Student: Here are the two sequences.

The target, a Bacteroidota dihydroxy-acid dehydratase or possibly one domain of it: MADIKKGTVIRGLKNANLKPFSSEEVDQHGRLLDASVNSIEGSNNIAAIMVGMAPAMHAYGTRTSTAEKIIQKGGRVLKAPIPGNPNHCLISGLELKDANNLFS

The starting nanobody: EVQLVESGGGVVQPGGSLRLSCVASRIISGGGIIAWYRQTPGNQRDWLATIRPGDRTLYADSVKGRFTVSRDNAKNTVYLQMNSLRPEDTALYYCRDPNFDYWGQGTLVTVSS

Where do they meet?

Tutor: Numbering each chain sequentially, the site includes the target's helical S23, E24 and E25, strand residues L33, D34, S36, H88 and L90, and loop residues K14, D27, Q28 and I82. The nanobody's framework covers target S23 to Q28, with a salt bridge from R45 to target E24, while its CDR loops reach across the strands. All structures and outcomes here are computed, and no experiment supports them.

Student: With that nanobody as the template, what do the CDR3 mutations N99D and D101M do?

Tutor: They bring a large predicted loss. N99 rests against target I82 and H88, and D101 forms a salt bridge with target K14. The variant cannot be placed reliably. It adds a charge at one position and removes one at the other, and either could be responsible.

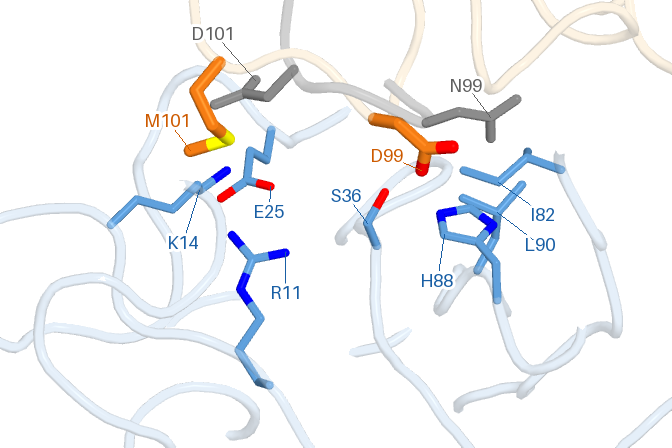
N99D and D101M overlaid on the earlier pose near target K14, I82 and H88, with old side chains gray, new ones orange and target residues blue. The close-ups each come from a single predicted structure, whose polar contacts are dashed; the description keeps to bonds found in a majority of the models.

Student: What about F100A, also in CDR3?

Tutor: Again the predicted loss is large. F100 only grazes target M57 and I82, yet with alanine no dependable binding mode emerges. Such light contacts do not explain it.

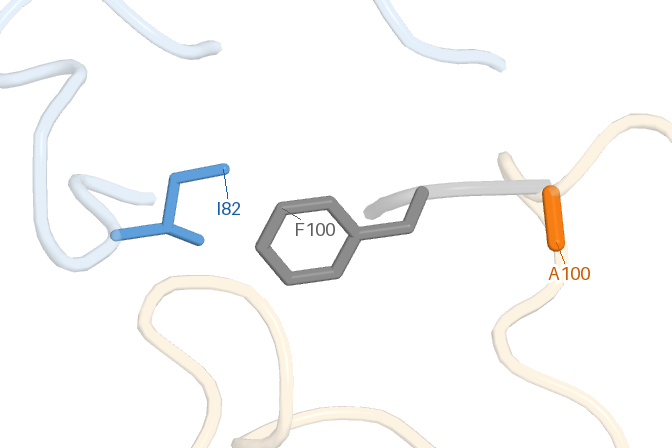
F100A overlaid on the earlier pose beside target I82.

Student: And F100T?

Tutor: The prediction is essentially unchanged, so the template stays. Threonine brushes target M57 and gives up I82. An aromatic ring appears dispensable; perhaps branched threonine supports the loop in a way alanine cannot.

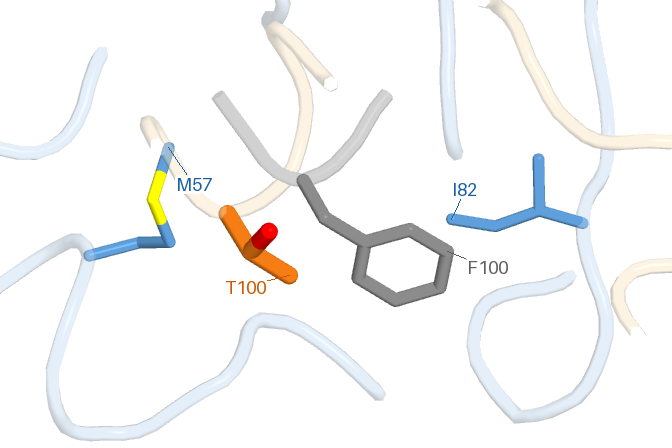
F100T with target M57 and I82.

Student: How does P98Y fare in that loop?

Tutor: It gives a large predicted loss. The backbone of P98 hydrogen bonds to target S36, whereas the tyrosine variant has no trustworthy pose. A bulky ring may fit poorly against this strand.

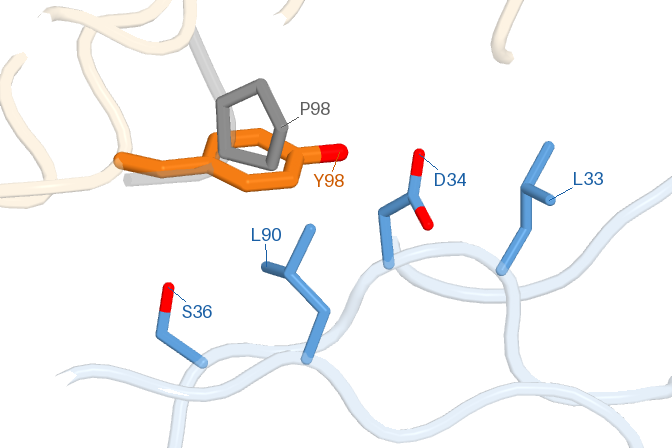
P98Y near target L33, D34, S36 and L90.

Student: What happens with I33E in CDR1?

Tutor: A large loss is predicted. The binder's I33 packs against target L90, and with glutamate the complex becomes uncertain. Placing a negative charge near target D34 is a plausible cause.

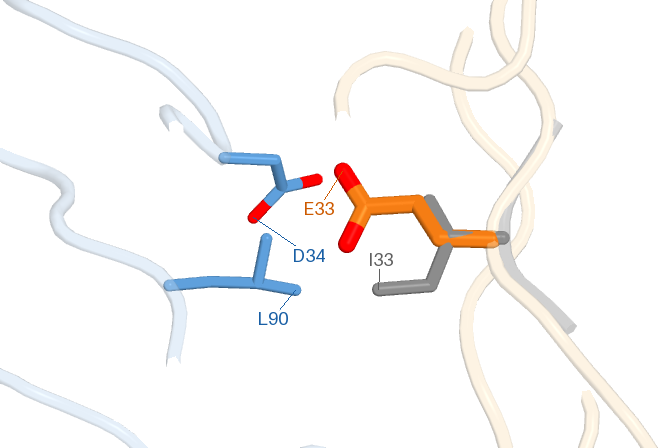
I33E overlaid on the earlier pose beside target D34 and L90.

Student: Suppose R52L in CDR2 is combined with N99L?

Tutor: That pair shows a large predicted loss. R52 touches target M1 and forms a salt bridge with target D34, which leucine cannot do. The amide beside target I82 and H88 goes too. With no credible pose, I cannot separate the effects.

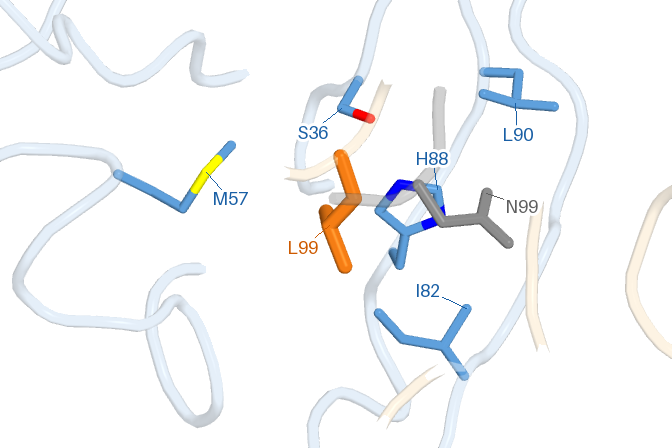
N99L near target S36, I82, H88 and L90.

Student: And T50F in CDR2 with N99M?

Tutor: Another large predicted loss, with the placement unresolved. T50 lightly touches target L33 and D34, so phenylalanine might crowd them. Methionine might instead be a poor substitute for N99 against target I82 and H88.

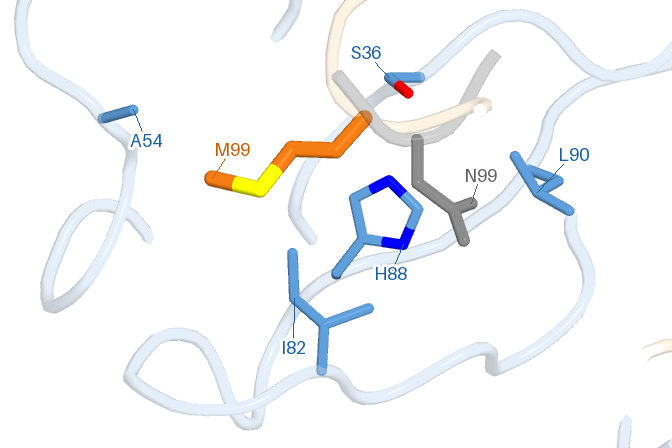
N99M near target S36, I82, H88 and L90.

Student: What comes of R56T in CDR2 with F100Y?

Tutor: A predicted gain, and this variant becomes the template. R56 just skims target M1, and threonine makes no lasting contact. Y100 settles against target I82, which phenylalanine only grazed. That closer packing could help, though removing the arginine may also contribute.

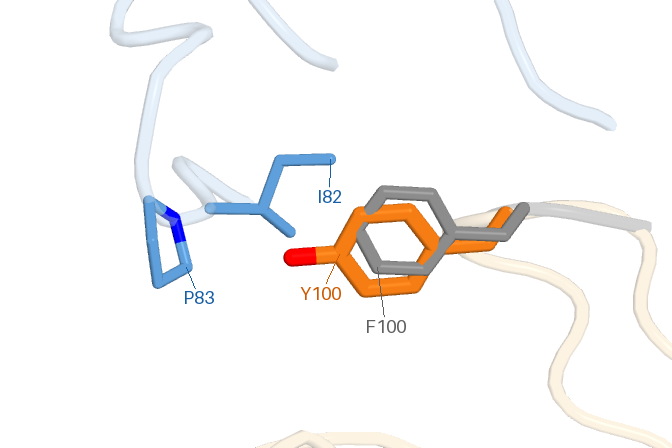
F100Y beside target I82 and P83.

Student: On that template, what does P98K do?

Tutor: It yields a predicted gain and is carried forward. Lysine keeps proline's packing on target D34 and backbone hydrogen bond to target S36. It adds a salt bridge with target E25 and a hydrogen bond to the backbone of target L33. A flexible, positive side chain seems to suit this acidic patch, even though binder D61 loses its packing on target Q28 and binder D101 now lies near the like-charged E25.

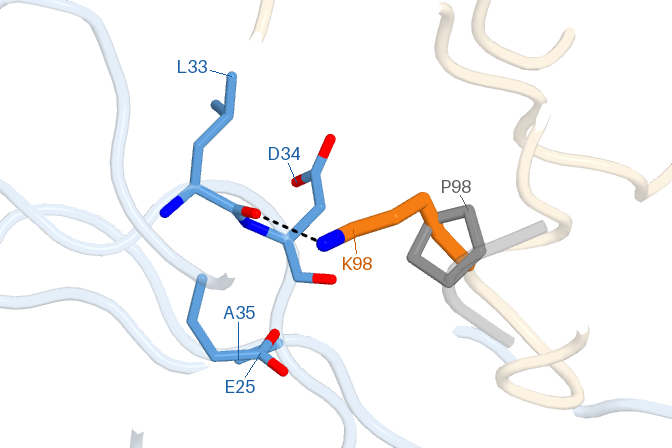
P98K with target E25, L33, D34 and A35.

Student: What about D101N?

Tutor: The result is a predicted loss. D101 packs on target K14 and M57 and forms a salt bridge with K14; asparagine merely brushes K14. The shapes are similar, so the charge probably matters, despite target E25 nearby.

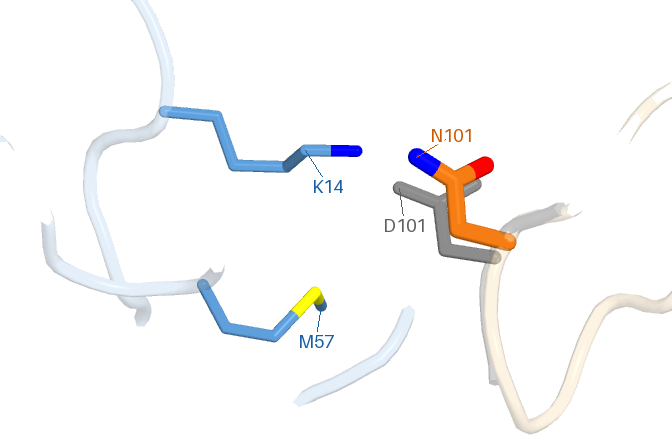
D101N beside target K14 and M57.

Student: And L58S in CDR2?

Tutor: That is also a predicted loss. L58 lies against target L33, while serine holds no steady contact. It likely leaves a small hydrophobic patch uncovered.

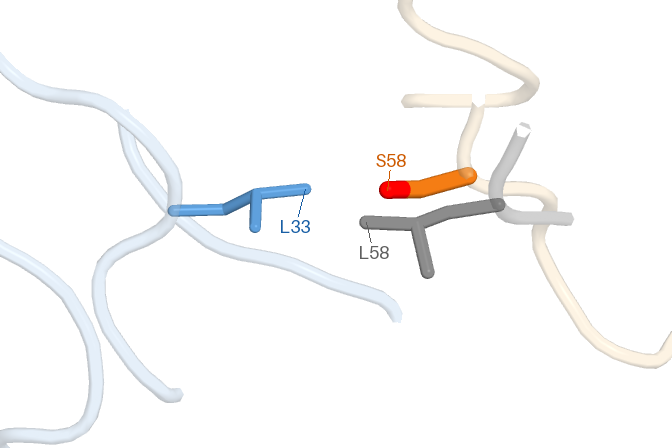
L58S beside target L33.

Student: How does swapping the basic residues, R52K with K98R, turn out?

Tutor: As a predicted loss. K52 keeps the salt bridge with target D34. R98 retains lysine's contacts and adds a hydrogen bond to the backbone of target D34, and binder R45 gains a backbone hydrogen bond with target E24. However, binder I33 loses its packing on target L90. The contacts offer no clear explanation, and extra hydrogen bonds evidently guarantee nothing.

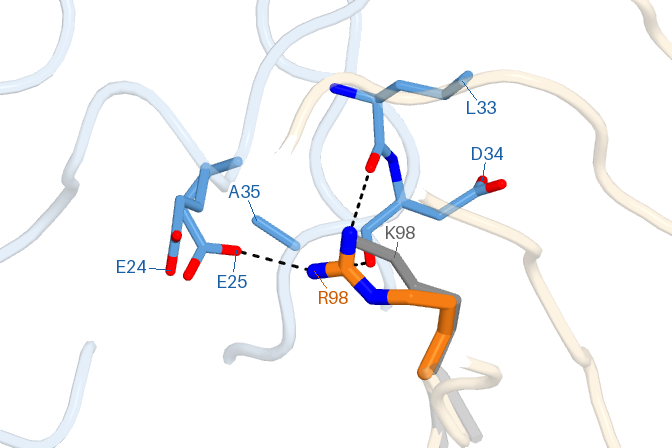
K98R with target E24, E25, L33, D34 and A35.

Student: What about I33N with D101E?

Tutor: Together they give a predicted gain and form the new template. The binder's N33 trades packing on target L90 for a hydrogen bond to target D34. The longer E101 forms its salt bridge with target R11 instead of K14, makes a backbone hydrogen bond with K14, and still packs on K14 and target M57, with target E25 close by. Binder D61 also regains its packing on target Q28. Either mutation, or both, could supply the gain.

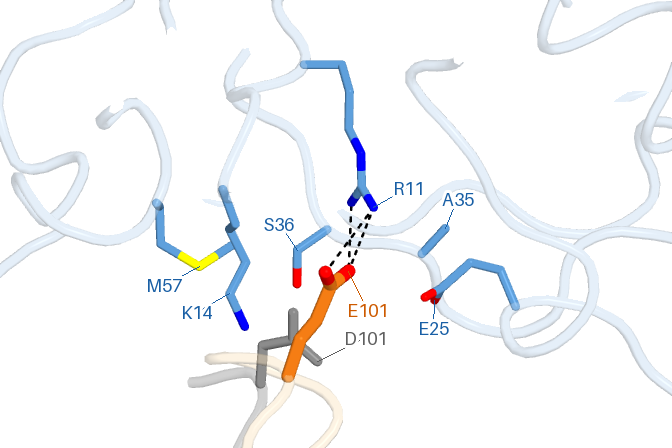
D101E with target R11, K14, E25 and M57.

Student: What if K98L is paired with E101D?

Tutor: A loss is predicted. L98 keeps the contacts with target D34 and S36 but loses the salt bridge to target E25 and the hydrogen bond to target L33. D101 pairs with target K14 and no longer reaches R11. Binder Q44 makes more contact with target S23 and E24, but binder R96 and W103 let go of E25 and E24, respectively. Leaving E25 without either positive partner may be costly.

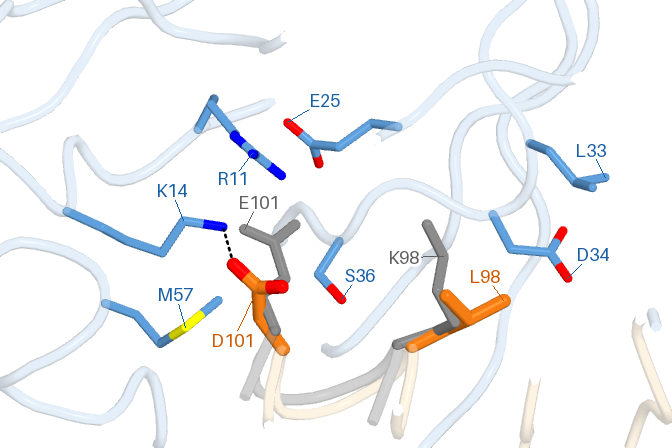
K98L and E101D near target R11, K14, E25, L33 and D34.

Student: And L58Y with E101Y?

Tutor: Here the predicted loss is large. L58 only grazes target L33 in this template, and Y58 makes no stable contact. Y101 packs on target K14 but cannot form the salt bridge to R11. Binder K98 also loses its bridge to target E25, binder R45 stops packing on target E24, and binder R96 ends up near the like-charged K14. This suggests a disrupted charge network, though both mutations may play a part.

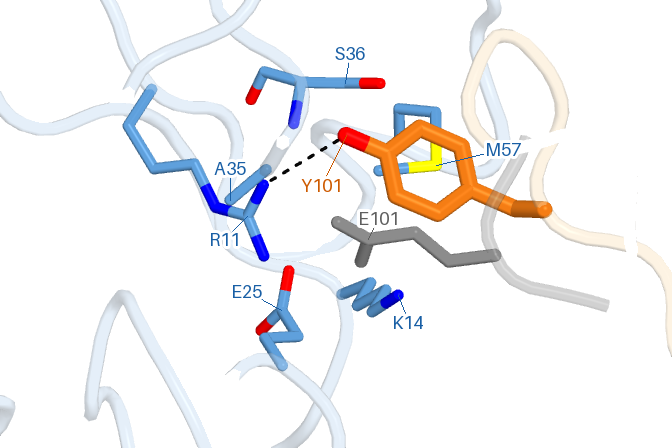
E101Y near target R11, K14, E25 and M57.

Student: What do S29Y and N33L do in CDR1?

Tutor: They produce a predicted loss. Y29 reaches target P83, where serine had no steady contact. The binder's L33 packs on target D34 and L90 but gives up the hydrogen bond to D34, and binder E101 loses its backbone hydrogen bond with target K14. The added packing apparently does not compensate.

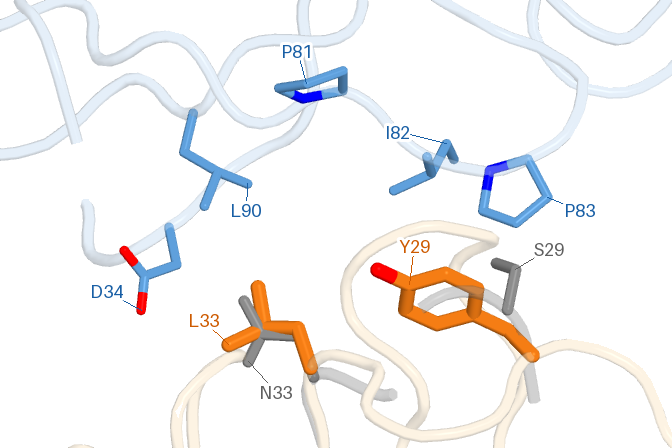
S29Y and N33L near target D34, P83 and L90.

Student: And N33E with Y100G?

Tutor: The predicted loss is large, with no convincing pose. In the template, binder N33 hydrogen bonds to target D34, while Y100 packs on target I82 and makes a backbone hydrogen bond with target K14. Glutamate may repel D34, and glycine may loosen CDR3. Both ideas agree with I33E and F100A.

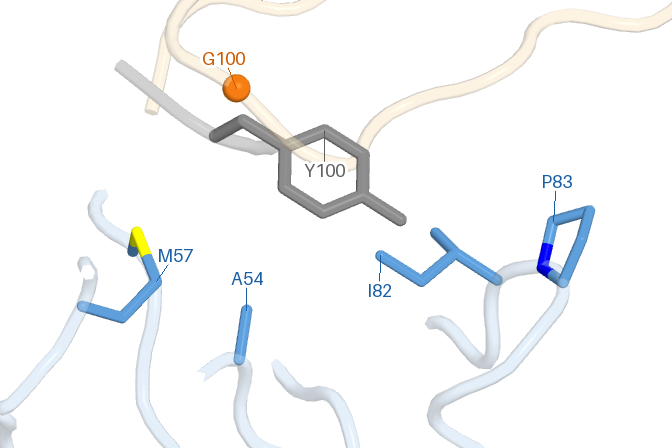
Y100G near target A54, M57, I82 and P83.

Student: Which design is best overall?

Tutor: The template carrying I33N, R56T, P98K, F100Y and D101E. It shows a large predicted gain over the start, and its interface is modelled with confidence.

Its sequence is: EVQLVESGGGVVQPGGSLRLSCVASRIISGGGNIAWYRQTPGNQRDWLATIRPGDTTLYADSVKGRFTVSRDNAKNTVYLQMNSLRPEDTALYYCRDKNYEYWGQGTLVTVSS

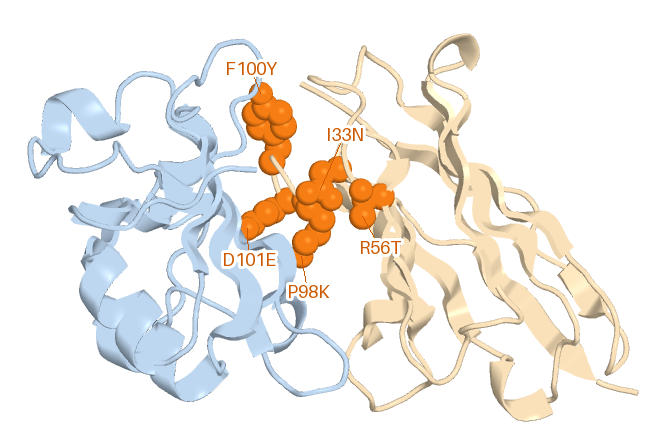
The final complex, with the target pale blue, the binder pale orange and side chains that differ from the start as orange spheres.

Student: So what does this target want from a binder?

Tutor: The predictions favor positive partners for its acidic residues: binder R45 for target E24, R96 and K98 for target E25, and R52 for target D34. They also favor an acid at binder position 101, facing target R11 and K14. Lysine at 98 and the charge at 101 have the most direct support, since single mutations test them.

Around those charges, the best design has asparagine at binder position 33 bonding to target D34, leucine at 58 beside target L33, and N99 and Y100 against target I82. Asparagine at 33, tyrosine at 100 and glutamate at 101 each arrive with another mutation, so their individual value is uncertain. Framework residues Y37, Q44, W47, D61 and W103 complete the contact along target S23 to L33, though none is varied.

The predictions argue against glutamate at binder position 33, serine at 58, tyrosine at 98, alanine or probably glycine at 100, and neutral residues at 101. Replacing N99 also looks risky, although it is only ever changed in pairs.